User: The target is a bacterial molybdopterin synthase catalytic subunit: MDITLTLAELKKKPGFADNVGMVLVHNGVVRGWSRKDHAPVTSVRVTPDRARMDAICRELEARPGIFCILAEAVEGECRPGDDLLFLVVAGDIRENVKAVFAELLDRIKAEAVIKQECTA

The starting design is a nanobody: DVQLVESGGGLVQAGGSLRLSCAASGFTFSRYVMYWGRQAPGKGREWVSGINRDGNLTAYASSVKGRFTISRDNAKNTLYLQMNNLKPEDTALYYCARGDPYDDDFYYWGQGTQVTVSS

Co-folded model of the target and the binder:
């Protein structure tokens, strides 16, 4: 996902200008060291459930003040510096968007993604 | 406080099977991704398997795929690892881990249960 292009396309959607006052973006990236033991990270393998991700996004889009939600996870092996996950929440005001964003991130990580960290 | 207690390890001959259990307390077990890891003597920690909170998404290290099966019983707050066709290279301290909801790279770890596979 290219975030600049994604935001540009989002702004073209009917109703954006009338309904959106905030867009939050999460960009998960592979860090070069493990917080578990500070070992160098050689790769991360990601196993997403895309149907579950979509279901979570559709559910949360129904919340008050939410215009749209986009989610994309990489599948397979990633190296330090690579993107793993993109989440976008657009909505009317900060309070609505922040609350839904926090729930989206937690649910995607707990329900829809398994991450395997490989260290040296 | 989070507690993870592994059991079911032991000595087994190559080709044998073991079932490990991890009893969880101090948190809402059903809300978390859970993992199994292992550490062989003289080696670093190795990720073995993971399971989502509902139990319907699993992943395995290539070295164990097809032989090991991760599962969970959210009503009993228990994580399992069924290990079949064990090999001497499976000898390790096996531990369960809970993923951190804010950072996938931090796990809360149990103390582990020893599995020793003799040839």

How does it sit on the target?

Reply: The binder's V33 and R53 rest against a target helix at A110, and R53 pairs with target E111. Binder W47, L57 and A59 lie along the target strand from V113 to Q116, while CDR3 reaches the target loop carrying R35 and K36. Numbering is sequential along each chain, with no antibody scheme. All structures and binding effects here are computed, not measured.

User: What do R53N and G99P do together?

Reply: The pair is expected to enhance affinity. In CDR2, R53 forms its salt bridge close to the target's positive R52 and R107. Neutral N53 gives up both the bridge and that repulsion, and its backbone hydrogen bond moves from target A110 to E111. Position 99 in CDR3 has no lasting contact either way, though proline may stiffen the loop. Elsewhere, binder Y35 settles against target I114, while binder R31 and D54 come near like charges. Neither change can be credited alone, and both enter the baseline, the best design so far.

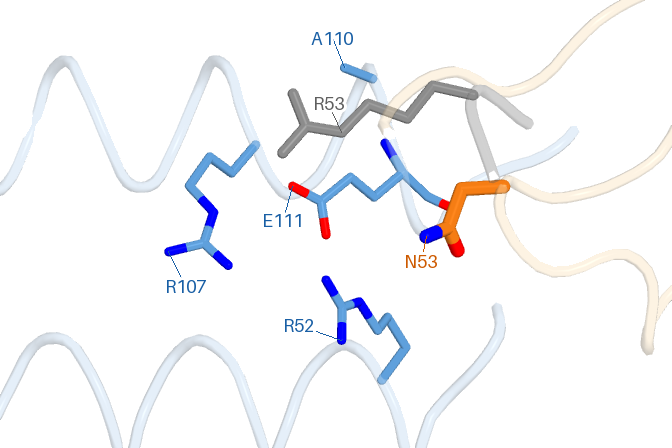
R53N, with the old side chain gray, the new one orange, and target R52, R107, A110 and E111 blue. Dashes in these pictures mark polar contacts in a single prediction; the text counts only contacts that most of the models share.

User: What about A59R in CDR2?

Reply: Affinity is expected to stay about the same. Alanine only grazes target T47 and I114, whereas arginine lies against both and hydrogen-bonds to T47. However, binder Y35 loses its contact with target I114, which may cancel the gain. The baseline keeps A59.

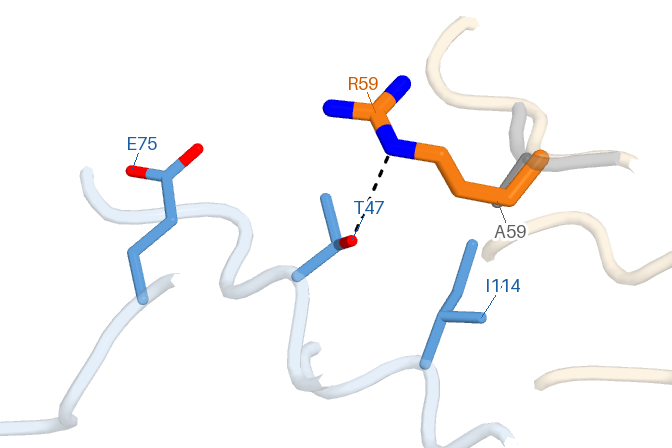
A59R beside target T47, E75 and I114.

User: And Y107N in CDR3?

Reply: No real shift in affinity is predicted. The tyrosine just brushes target K115, and asparagine finds no regular partner, so the ring seems to contribute little. Y107 stays.

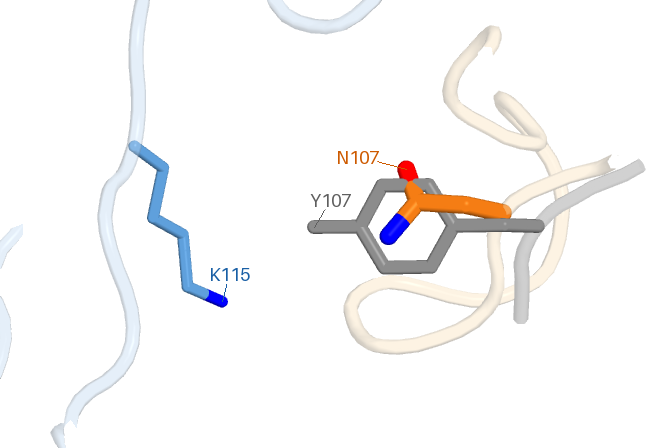
Y107N with target K115.

User: What happens with G50M?

Reply: This change is expected to reduce affinity sharply. G50 in CDR2 sits at the edge of target I114, and with methionine the binder cannot be placed reliably. There may be no room for a large side chain, though no dependable contacts exist to confirm that. Glycine remains.

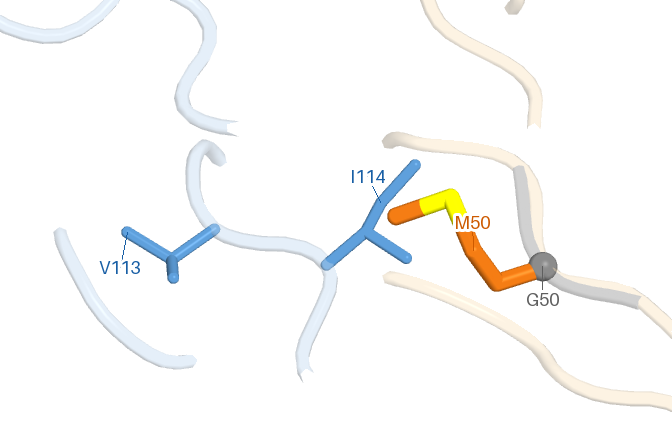
G50M laid onto the earlier design's pose, near target V113 and I114.

User: How does D105W fare?

Reply: It is expected to leave affinity essentially unchanged. D105 in CDR3 forms salt bridges with the target's R31 and K115, but is also near its negative E117. Tryptophan instead lies against target R31, R35 and E117, while binder V33 loses its packing with target A110. Added surface and relief from repulsion may balance those losses. The baseline keeps D105.

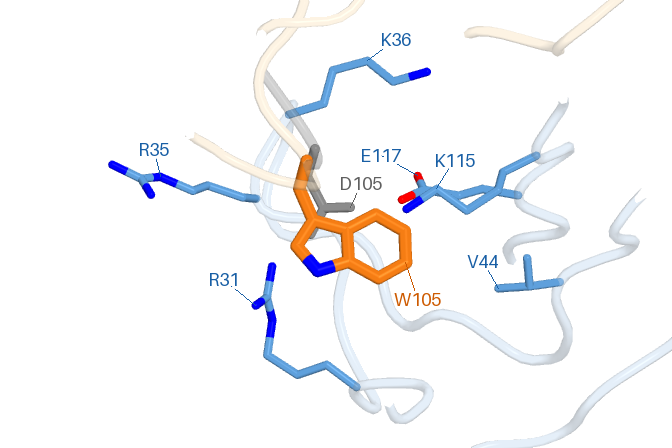
D105W among target R31, R35, K115 and E117.

User: What does Y107W do?

Reply: Predicted affinity holds about level. The larger ring makes no persistent contact in place of tyrosine's faint one with target K115. Since asparagine behaves similarly, this position looks peripheral, and Y107 is retained.

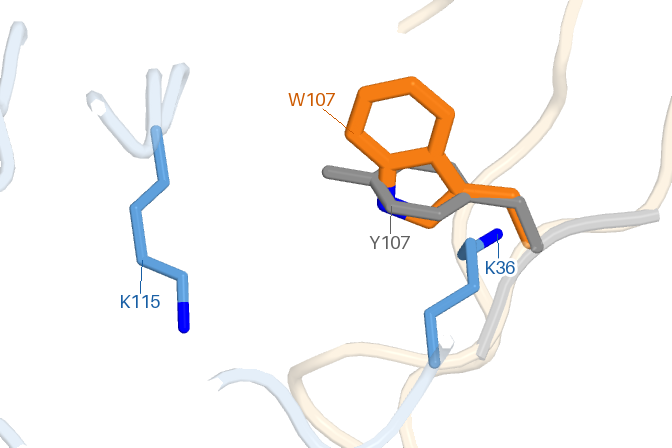
Y107W near target K36 and K115.

User: And D104A in CDR3?

Reply: That design is expected to reduce affinity. Aspartate forms a salt bridge with target K109. Alanine still touches that lysine and adds a hydrogen bond from its backbone to target K115, but these apparently cannot replace the charge pair. D104 stays.

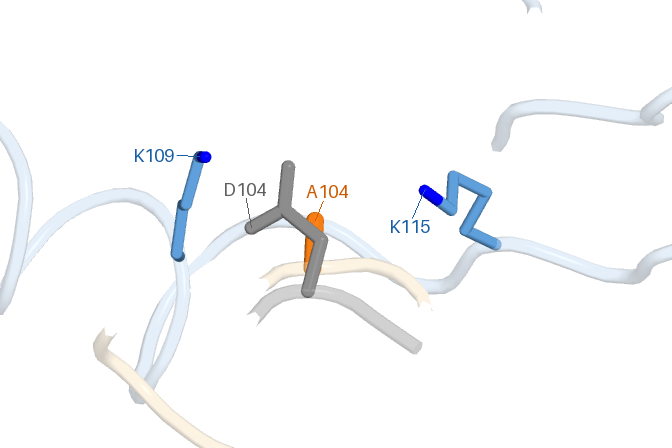
D104A with target K109 and K115.

User: What about Y102R in the same loop?

Reply: Arginine here is expected to enhance affinity. Tyrosine simply rests against target D106, whereas arginine forms a salt bridge with it. Matching the acidic side chain with a positive one probably explains the gain. Y102R joins R53N and G99P in the baseline.

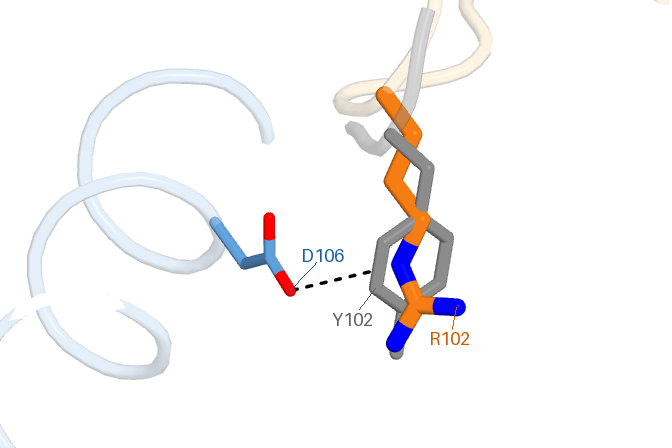
Y102R beside target D106.

User: How do L57Q and D104M fare together?

Reply: Together they are expected to reduce affinity. In CDR2, L57 contacts target T47 and D49, and glutamine keeps only D49. M104 lies against target K109 but cannot form aspartate's salt bridge. Binder N56 gains a hydrogen bond to target D49, and binder D105 a bridge to target K115, evidently without making up the difference. The lost charge echoes D104A, but either change could contribute, and neither is kept.

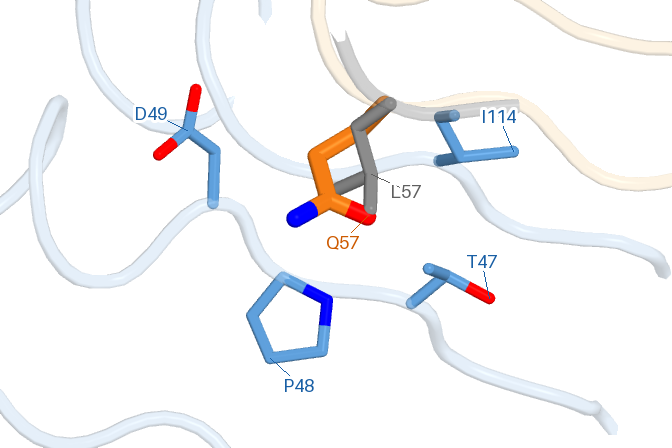
L57Q near target T47, P48, D49 and I114.

User: What follows from D103E?

Reply: Little difference in affinity is expected. D103 in CDR3 pairs with target R35, while the longer glutamate hardly meets it. Binder D105 meanwhile gains a salt bridge to target K115, which may compensate. The baseline keeps D103.

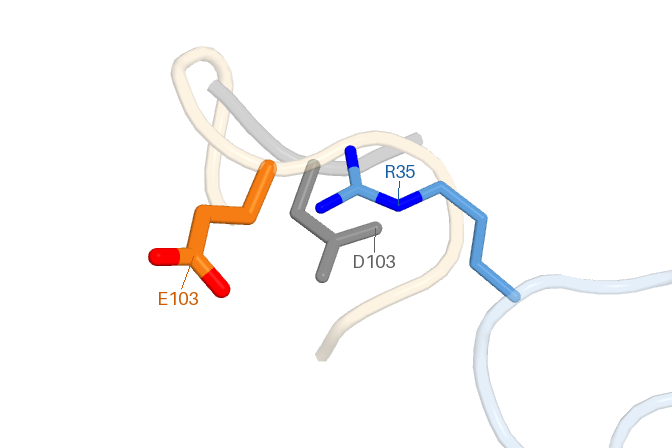
D103E with target R35.

User: What about V33T with R102A?

Reply: This combination is expected to reduce affinity greatly. V33 in CDR1 makes a backbone-to-backbone hydrogen bond with target A110 and nestles against target E111 and I114. The more polar threonine bonds to the A110 backbone but loses that packing, while A102 abandons the salt bridge with target D106. Binder N53 and P101 also lose contacts with the helix. Gains elsewhere, including a bridge from binder R45 to target D37, suggest a shifted fit. The two effects cannot be separated, and the baseline stands.

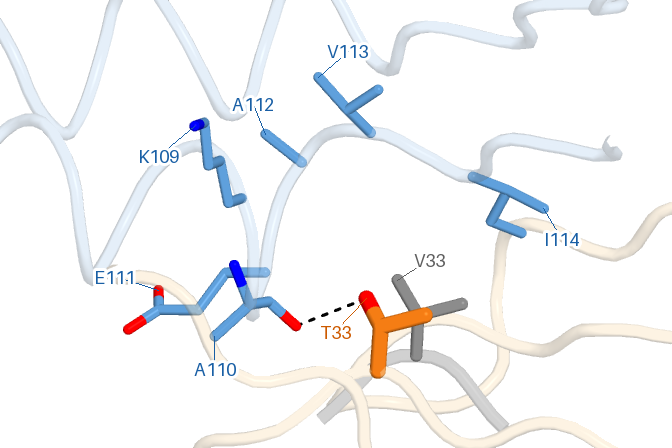
V33T beside the target stretch from K109 to I114.

User: And I51V in CDR2?

Reply: The predicted effect on affinity is neutral. Both side chains only skim target I114, so trimming a methyl group seems to alter little at the interface. I51 is retained.

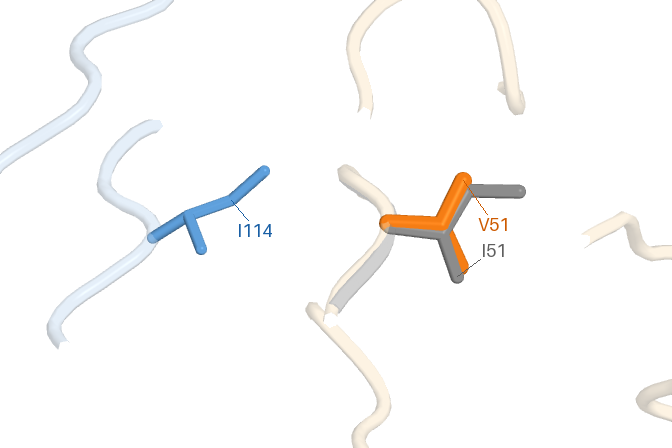
I51V near target I114.

User: What does L57N do?

Reply: It is expected to reduce affinity. Asparagine keeps the contact with target D49 and adds a hydrogen bond to the backbone of target P48, but loses leucine's packing against target T47. Glutamine loses that too, suggesting that nonpolar coverage is worth more here than a polar group, which must shed water to bond. L57 stays.

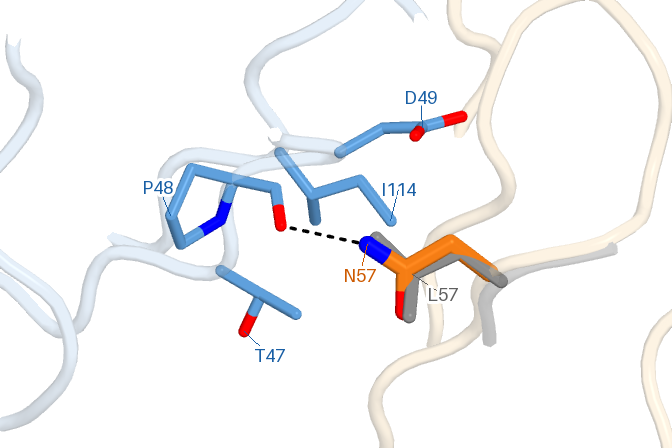
L57N with target T47, P48, D49 and I114.

User: How about G50F?

Reply: Phenylalanine is expected to reduce affinity severely. Glycine's slight contact with target I114 gives way to a complex with no trustworthy arrangement. As with methionine, crowding is plausible but remains an inference. The baseline keeps G50.

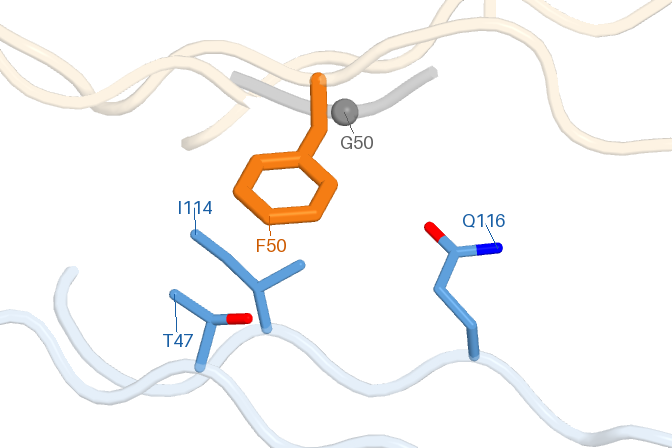
G50F near target T47, I114 and Q116.

User: What happens with Y32L in CDR1?

Reply: This design is expected to enhance affinity. Both residues rest on target A110, and with leucine, binder P99 does too. Binder D54 moves away from the like charge of target D49, while binder N53 loses its contacts with target E111. The smaller side chain may let the loops settle better around the helix, though its own contacts do not explain the result. Y32L enters the baseline.

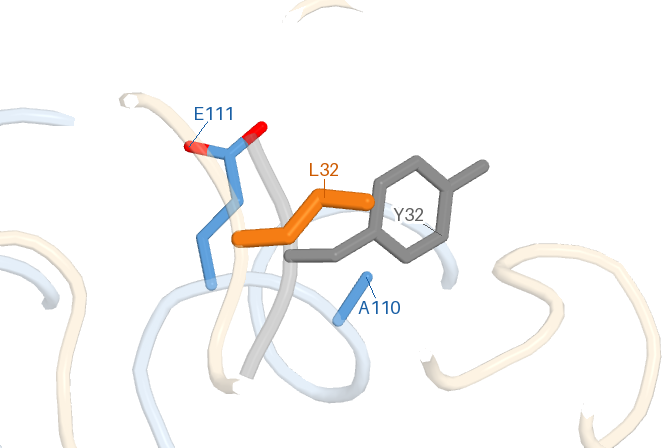
Y32L beside target A110 and E111.

User: And L32Y with P99I?

Reply: These changes are expected to reduce affinity. Tyrosine still meets target A110, but isoleucine only grazes target K109 and A110, whereas proline sits against A110. Binder P101 gains contact with that alanine, and the backbone of binder D104 bonds to target R35. Undoing Y32L could account for the loss by itself, so isoleucine's share is unclear. Neither change is carried forward.

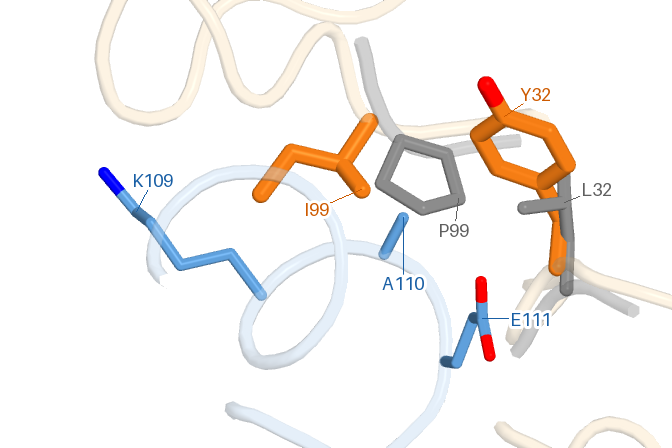
L32Y and P99I with target K109, A110 and E111.

User: What do R31S and R102D do?

Reply: They are expected to reduce affinity by a wide margin. The binder's R31 in CDR1 forms a salt bridge with target E111, despite the nearby target R52 and R107, whereas serine merely brushes target A110. R102 is only lightly in touch with target D106 in this baseline, and aspartate, which that residue would tend to repel, holds no contact. Binder L32 and V33 lose helix contacts as binder N52 and N53 gain some, suggesting that the binder shifts. Neither change can be blamed alone, and both arginines stay.

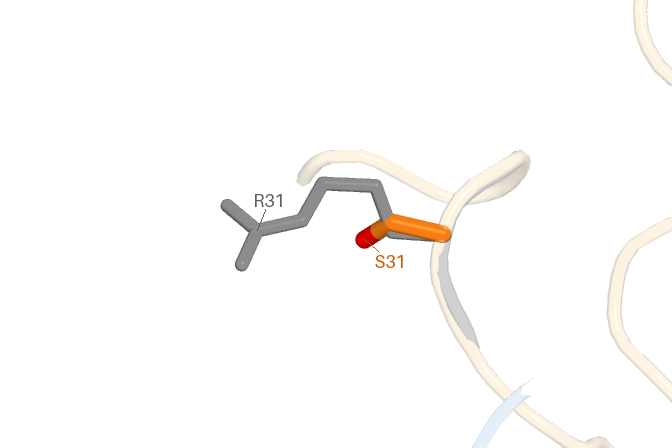
R31S with the old binder laid onto the new pose, and no target residue close enough to be drawn.

User: Which design comes out best overall?

Reply: The best carries Y32L, R53N, G99P and Y102R: DVQLVESGGGLVQAGGSLRLSCAASGFTFSRLVMYWGRQAPGKGREWVSGINNDGNLTAYASSVKGRFTISRDNAKNTLYLQMNNLKPEDTALYYCARPDPRDDDFYYWGQGTQVTVSS

Together these changes are expected to enhance affinity greatly over the start, and the interface is predicted with confidence.

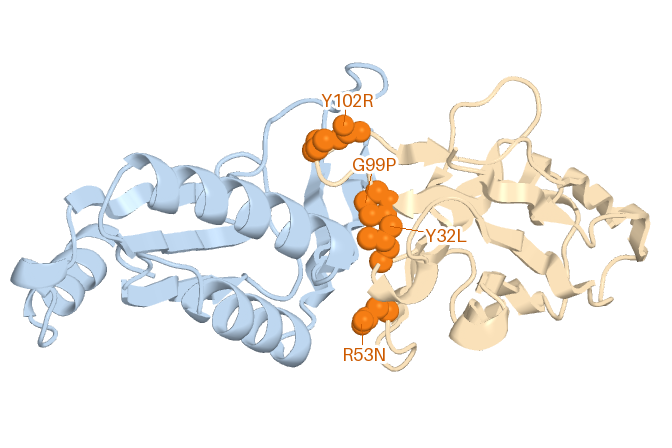
The whole final complex, with the target pale blue, the binder pale orange and side chains that differ from the start as orange spheres.

User: What does this target want from a binder?

Reply: The predictions favor compact nonpolar side chains around target A110, supplied by binder L32, V33 and P99, with V33 also bonding through its backbone. The binder's aromatic Y35 and W47 cover target I114 and Q116 and hydrogen-bond to the backbone of target K115. At binder position 57, leucine is preferred to an amide, while binder N52 hydrogen-bonds to target D49.

Around this core, they favor matched charges: binder D104 with target K109, binder R31 with target E111, and arginine at binder position 102 near target D106, although that contact is faint in the final model. Binder D103 and D105 also pair with positive target residues, but they tolerate the replacements tried, as do binder positions 51, 59 and 107. A neutral residue at binder position 53 may help, though it is never changed alone.

The predictions argue against bulk at binder G50, removing the charge of D104, and altering R102 together with R31 or V33. They also suggest judging any new hydrogen bond against the packing or salt bridge given up to make it.